# Reshaping a minibinder against a Wohlfahrtiimonas HPt domain

The binder covers a mostly helical surface of an HPt domain-containing protein from Wohlfahrtiimonas. This surface runs from a lysine and proline near the N terminus, past a pair of tyrosines, to a polar stretch of glutamine, serine and threonine. The binder has 63 residues in three helices and faces the target with helices 2 and 3.

Target sequence: MSSKIPTELLEKYRQSFSEKAEQLTSLLETLSHQAANEGEQRGESIKELHHFVYQLSSSATTYECKALADKTREFLKVVEQGDLNVQATLTCGQALVHLLQHP

Starting binder: MTKEEFLELLKELAELAKEKGSEEIKKYYKIFKTAFDKNKDDPDALAENLDALKAIVKEFKKQ

All structures and changes in binding described here are predictions, not measurements. Each step makes several replacements in the parent, the best binder so far, and is compared with it. Replacements are dropped unless the variant becomes the parent.

## Helices 2 and 3 across the target face

Step 1, K38S/E48L/E59S, is disfavored by the calculation. Binder S38, on helix 2, hydrogen-bonds to target Y54 but gives up the lysine's packing against S58, while S59 on the binder's helix 3 only grazes target K4, as the glutamate did. Binder L48 adds packing on target S59 and Y63 but cannot keep the salt bridge to target K20, and the bridge from binder D51 to target K12 also disappears. The lost charge pairs may outweigh the new packing.

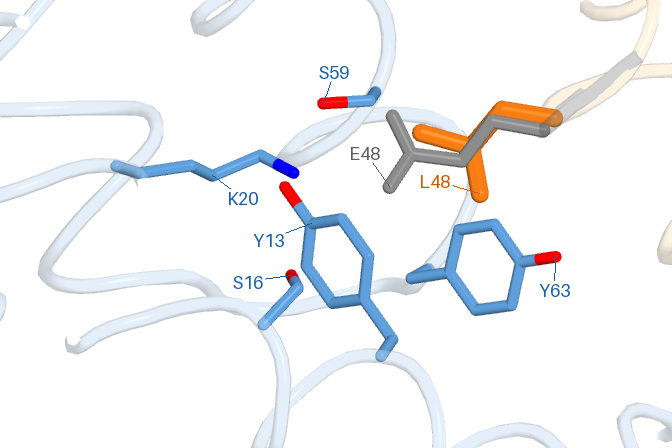
E48L near target Y13, K20, S59 and Y63, with the old side chain in gray, the new one in orange and target residues in blue. These views use one predicted model apiece and draw its polar contacts as dashes; the text counts only contacts that most of the models share.

In step 2, E24Q/Y28R/F32V/E48D is much less likely to bind, by the model. No reliable pose emerges, so only the old contacts offer clues. Binder E24 pairs with target K4, and Y28 lies against that lysine while hydrogen-bonding to target E64. The variant removes the acid and puts a positive charge near K4, besides shortening the side chains facing target T62 and K20.

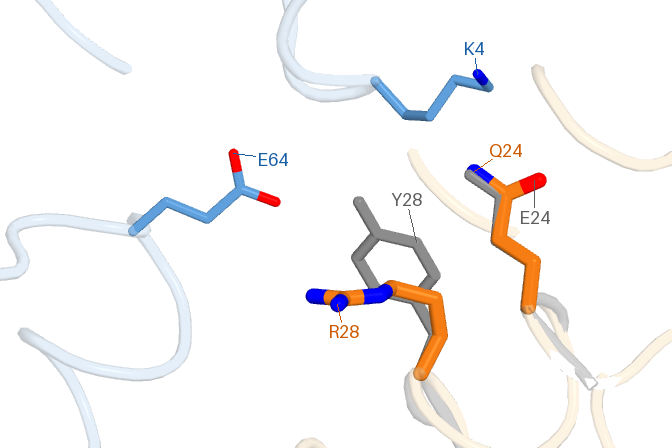
Y28R and E24Q, overlaid on the parent's pose, beside target K4 and E64.

The calculation strongly disfavors step 3, Y28M/D51I/F60L, and cannot place it with confidence. Binder Y28 and F60 both offer flat rings to target K4, and both rings go. Isoleucine at 51 might suit target L9 but cannot pair with K12.

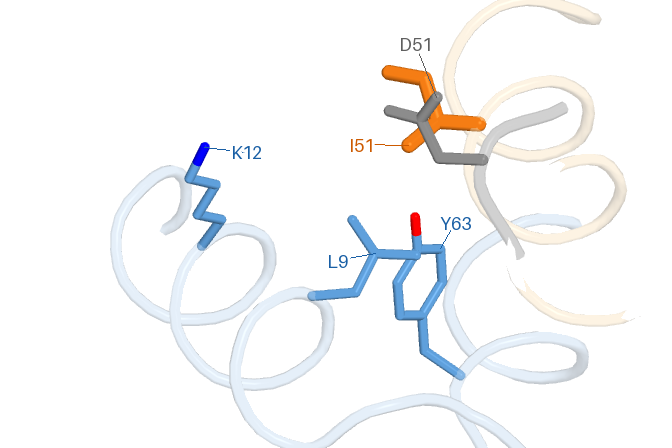
D51I with target L9, K12 and Y63.

Step 4, Y28Q/F32H/D51I/F60W, is also heavily disfavored, with no dependable pose. Binder position 60 stays aromatic but grows, while 28 loses its ring and 32, over target T62, turns polar. Sharing D51I with step 3 does not prove that replacement responsible.

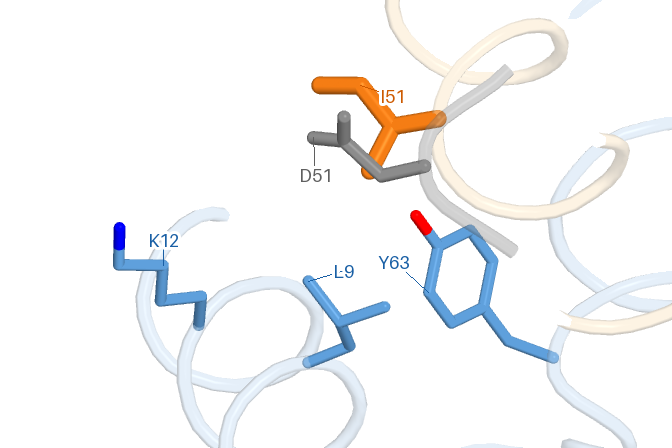
D51I beside target L9, K12 and Y63.

## Around target Q55, L9 and P6

With K33R/A45E, step 5 is less likely to bind, by the model, and its placement is uncertain. Binder K33 has no lasting target contact, whereas A45, early in helix 3, rests against target Q55. A glutamate there joins binder D42 and E48, possibly crowding negative charge.

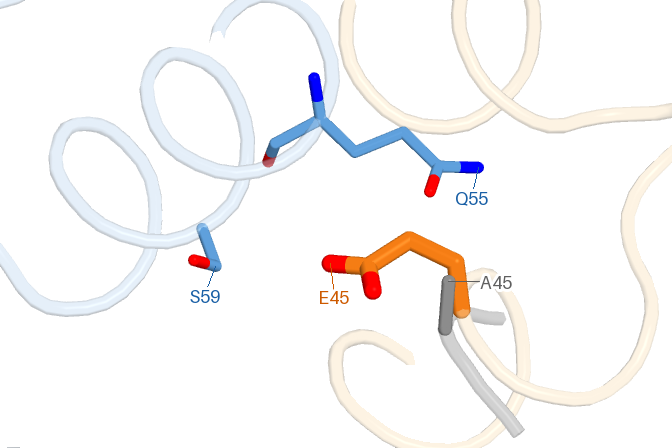
A45E near target Q55 and S59.

Step 6, A14E/A45M/D51E/Q63E, leaves predicted binding about the same. Binder E14 stays clear of the target, M45 takes over the alanine's contact with Q55, and E51 keeps target L9 but loses the bridge to K12. Meanwhile the binder's terminal E63 pairs with target K4, and its N49 gains a hydrogen bond to S58. Gains and losses may cancel.

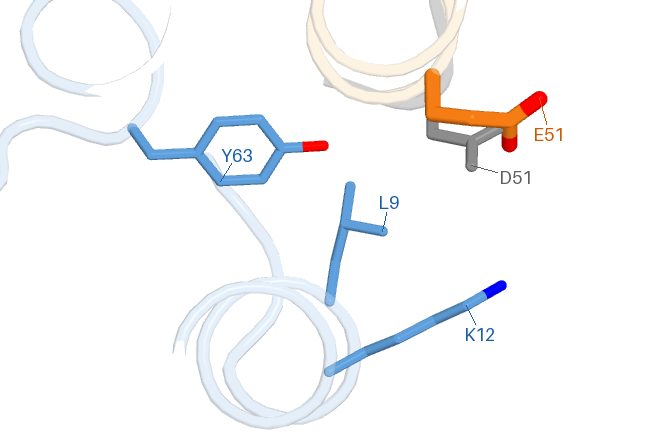
D51E with target L9, K12 and Y63.

D51E/A55L, step 7, is strongly disfavored by the calculation and has no trustworthy pose. Since D51E is tolerated in step 6, suspicion falls on A55L. The binder's alanine sits against target P6, where a leucine may hold helix 3 too far away.

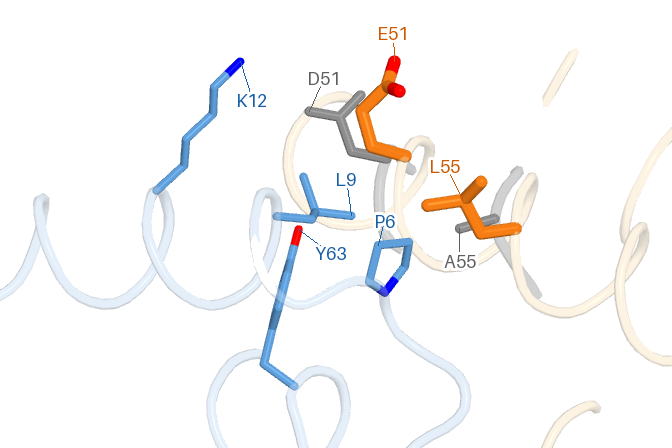
D51E and A55L near target P6, L9, K12 and Y63.

## Along target Y54, T62 and Y63

The model rates step 8, F32L/K38R/A52S, less likely to bind and leaves its position unresolved. The variant trims the side chain on target T62, enlarges the one lying along Y54 and S58, and brings a hydroxyl to the nonpolar contact with Y63. Their effects cannot be separated.

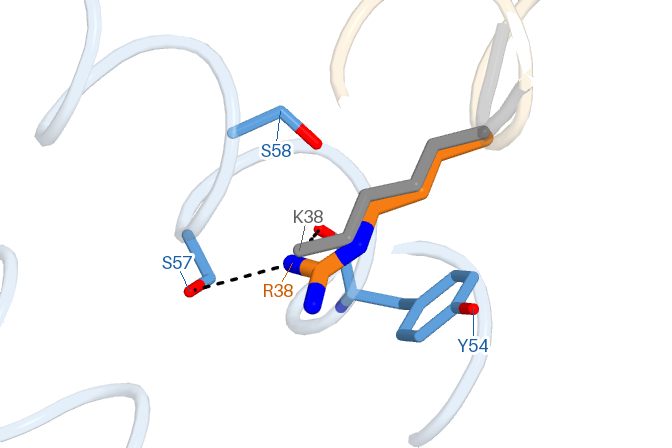
K38R beside target Y54, S57 and S58.

Step 9, I31E/A52M, is far less likely to bind, by the model, which finds no convincing complex. Binder I31 only brushes target T61 and T62, but a charge there may be costly to bury. Methionine probably needs more room than A52 has against target Y63.

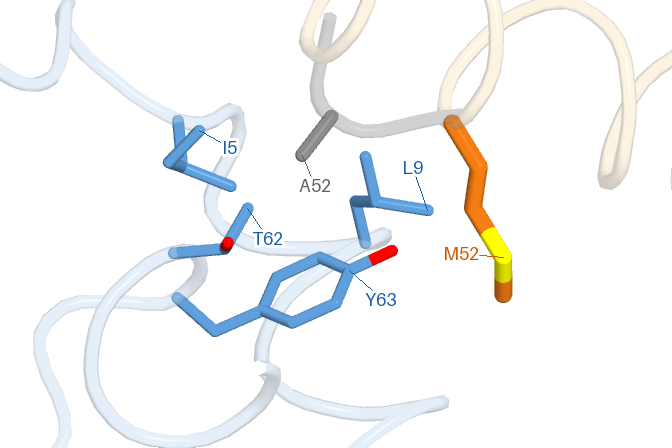
A52M among target I5, L9, T62 and Y63.

For step 10, E48P/F60W, the calculation is sharply unfavorable and the pose unreliable. Proline removes the salt bridge to target K20 and may distort helix 3 just where its backbone hydrogen-bonds to target Y63. Tryptophan also adds bulk at target K4.

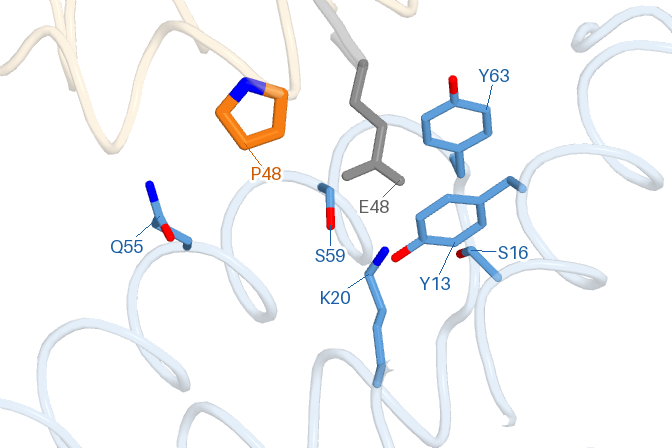
E48P near target Y13, K20, S59 and Y63.

Step 11, E24G/A55L/I56G/E59D, is strongly disfavored, with no clear placement. The glycines remove a salt bridge to target K4 and packing on K4 and I5, and they tend to destabilize helices. Leucine again confronts target P6, while E59D shortens a marginal contact.

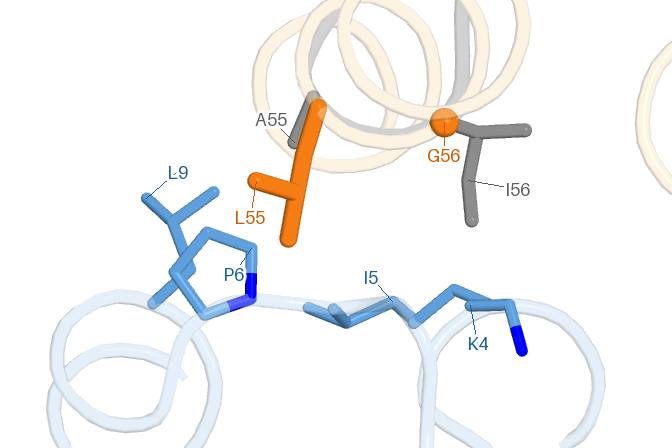
A55L and I56G, overlaid on the parent's pose, near target K4, I5, P6 and L9.

F32A/E48Y makes step 12 much less likely to bind, by the model, and the pose is again doubtful. Alanine probably leaves a gap over target T62, while tyrosine loses the charge pairing with K20 and may be too bulky beside Y13.

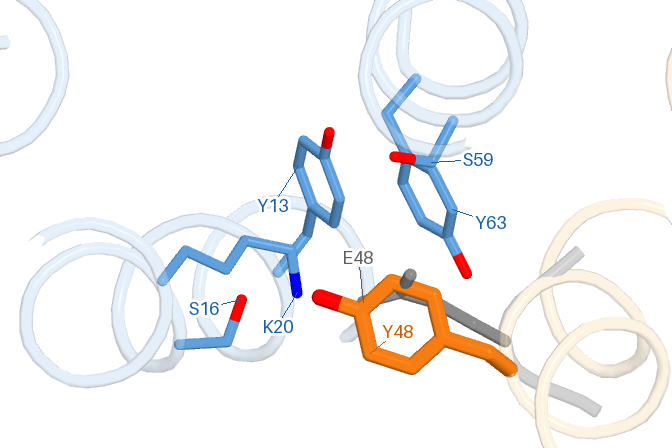
E48Y, overlaid on the parent's pose, near target Y13, K20 and Y63.

## The end of helix 2 and its neighbors

Step 13, N39V/D42N/D51E, is strongly favored by the calculation and becomes the parent. Binder position 39 trades a hydrogen bond with target S58 for valine packing on Q55. In the following loop, neutral N42 packs on Q55 where the aspartate hydrogen-bonded to it. Binder N49 picks up the bond to S58 but loses packing on T62, and E48 settles against target S59. Because E51 only grazes target L9 and Y63 and brings no evident gain in step 6, the closer fit around Q55 is the likelier explanation.

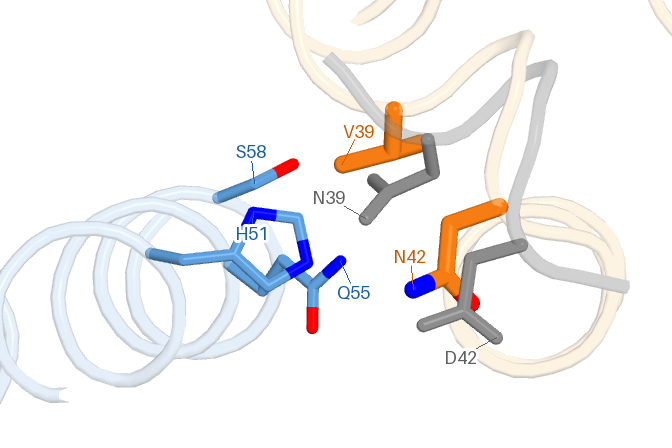
D42N and N39V with target H51, Q55 and S58.

The calculation heavily disfavors step 14, I31A/F32H/K38L/A55L, and offers no firm pose. In this parent, binder I31 and F32 both cover target T62, and shrinking one while making the other polar may undo that patch. The side chains facing target Y54 and P6 both become leucine as well.

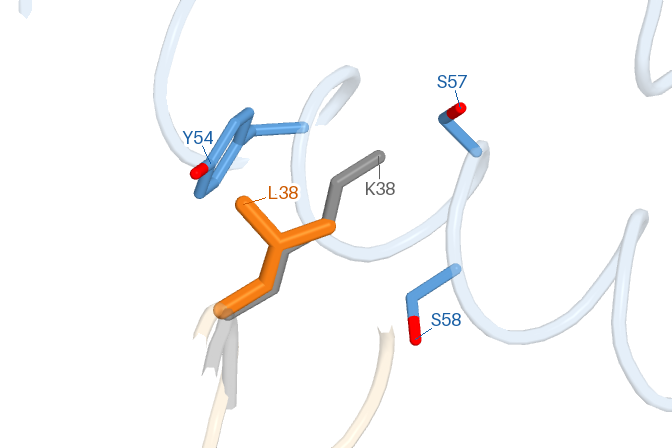
K38L, overlaid on the parent's pose, beside target Y54, S57 and S58.

Step 15, F32Y/V39N/E48L/F60H, is far less likely to bind, by the model, with its docking unsettled. It withdraws the valine from target Q55, removes the acid paired with K20, and brings more polar rings to T62 and K4.

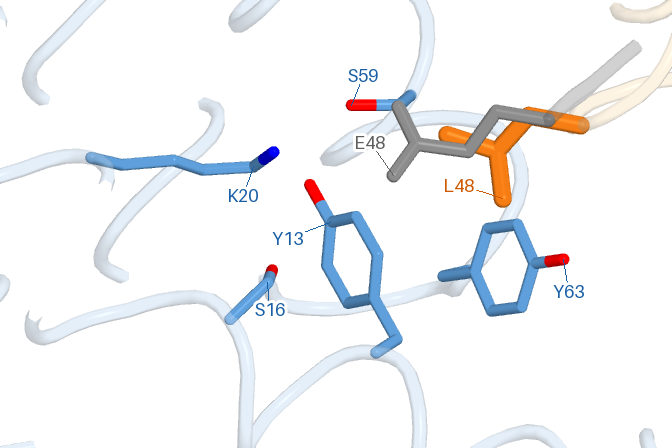
E48L near target Y13, K20, S59 and Y63.

In step 16, E24K/Y28V/A52V is strongly disfavored and cannot be placed reliably. A lysine may repel target K4, and valine at 28 cannot reproduce the tyrosine's hydrogen bond to E64. The branched valine at 52 may crowd target T62 and Y63.

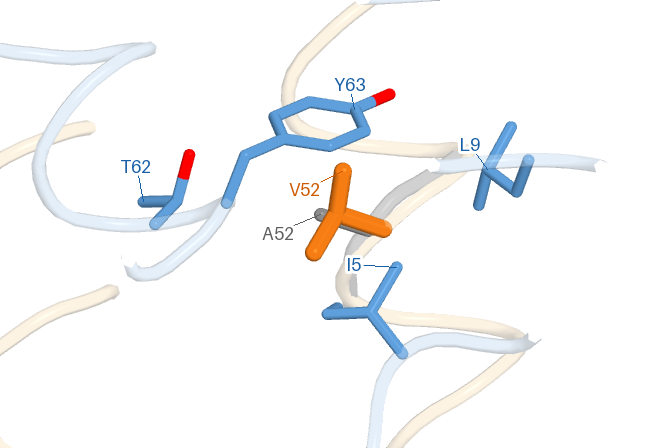
A52V, overlaid on the parent's pose, among target I5, L9, T62 and Y63.

Step 17, K38S/E59S, is more likely to bind, by the model, and is carried forward. Binder S38 keeps the packing on target Y54 and adds a hydrogen bond to S58 and a backbone hydrogen bond to Q55. Binder S59 now rests on target K4. These gains appear to outweigh the lost contacts of binder A45, E48 and N49 with target Q55, S59 and S58, respectively. The same pair appears in step 1, but on another parent and alongside E48L.

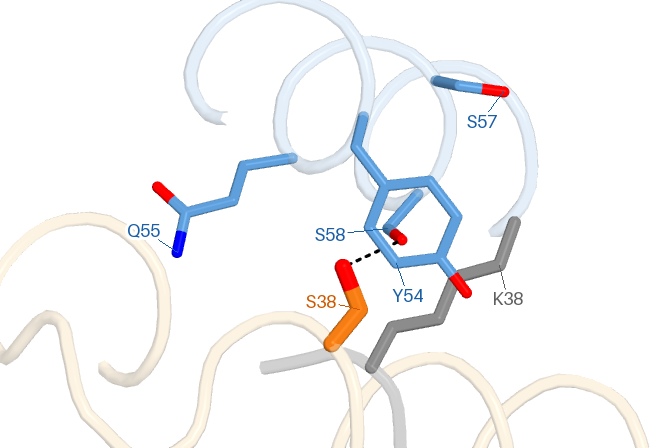
K38S with target Y54, Q55, S57 and S58.

## Helix 3 beside target K20 and Y13

The calculation favors step 18, K20R/F32L/A45E/E48L, making it the parent. The binder's R20, on helix 1, has no lasting target contact, and L32 still covers target T62, although binder I31 and A52 lose touch with it. Binder L48 keeps the packing on target Y13 and the backbone bond to Y63, while E45 takes over the salt bridge to target K20 and hydrogen-bonds to S59. Binder D41 also gains a hydrogen bond to target H51, and N49 one to S59.

This handover suggests that target K20 is best served by one nearby acid. Steps 1 and 15 leave none at binder positions 45 and 48, whereas step 5 puts one at each. Other replacements accompany every case, so this remains an inference.

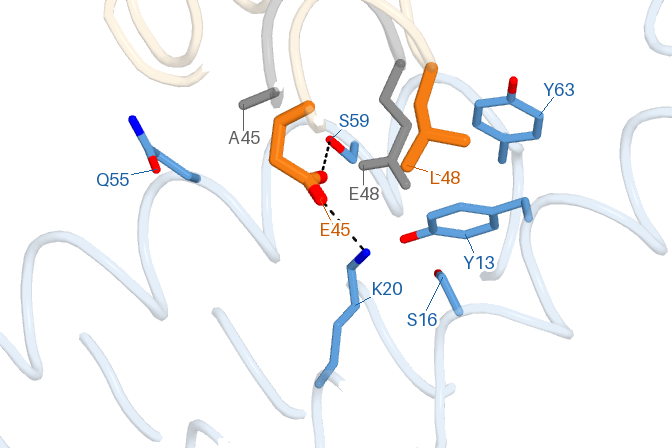
E48L and A45E near target Y13, K20, Q55, S59 and Y63.

Step 19, L48F/A52D/I56V/F60L, is much less likely to bind, by the model, and yields no credible pose. It adds bulk at target Y13, presses a charge toward Y63, and reduces the side chains covering I5 and K4.

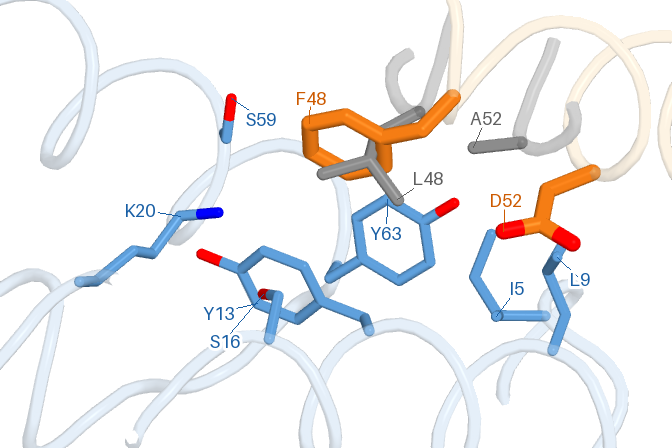
L48F and A52D, overlaid on the parent's pose, near target I5, L9, Y13 and Y63.

## What the target surface asks for

The best design is the variant from step 18, carrying K20R/F32L/K38S/N39V/D42N/A45E/E48L/D51E/E59S. The calculation strongly favors it over the starting binder and models its interface with confidence.

Final binder: MTKEEFLELLKELAELAKERGSEEIKKYYKILKTAFDSVKDNPDELALNLEALKAIVKSFKKQ

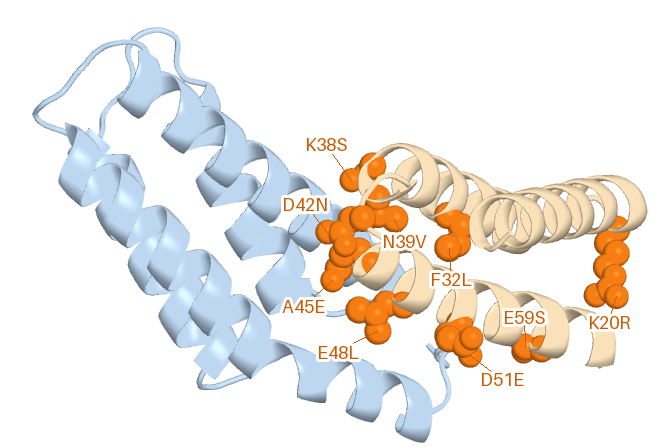
The final complex, with the target in pale blue, the binder in pale orange and side chains that differ from the start as orange spheres.

Around target Y54, Q55 and S58, the predictions favor compact, neutral binder residues: serine at 38, valine at 39 and asparagine at 42, with D41 reaching target H51 and Q55. They favor an acid for target K20, best placed at binder position 45 with leucine at 48 against target Y13. Binder N49 hydrogen-bonds to target S59 and T62, while nonpolar I31 and L32 cover T61 and T62.

At the other end, the predictions favor keeping binder Y28 and F60 against target K4, I56 against I5, and small alanines at 52 and 55 against Y63 and P6. Every variant altering one of these is disfavored, though none tests it alone. The changes to avoid, by the model, are added bulk or polarity at those alanines, positive charge facing target K4, proline or glycine within the contacting helices, and leaving target K20 without an acidic partner.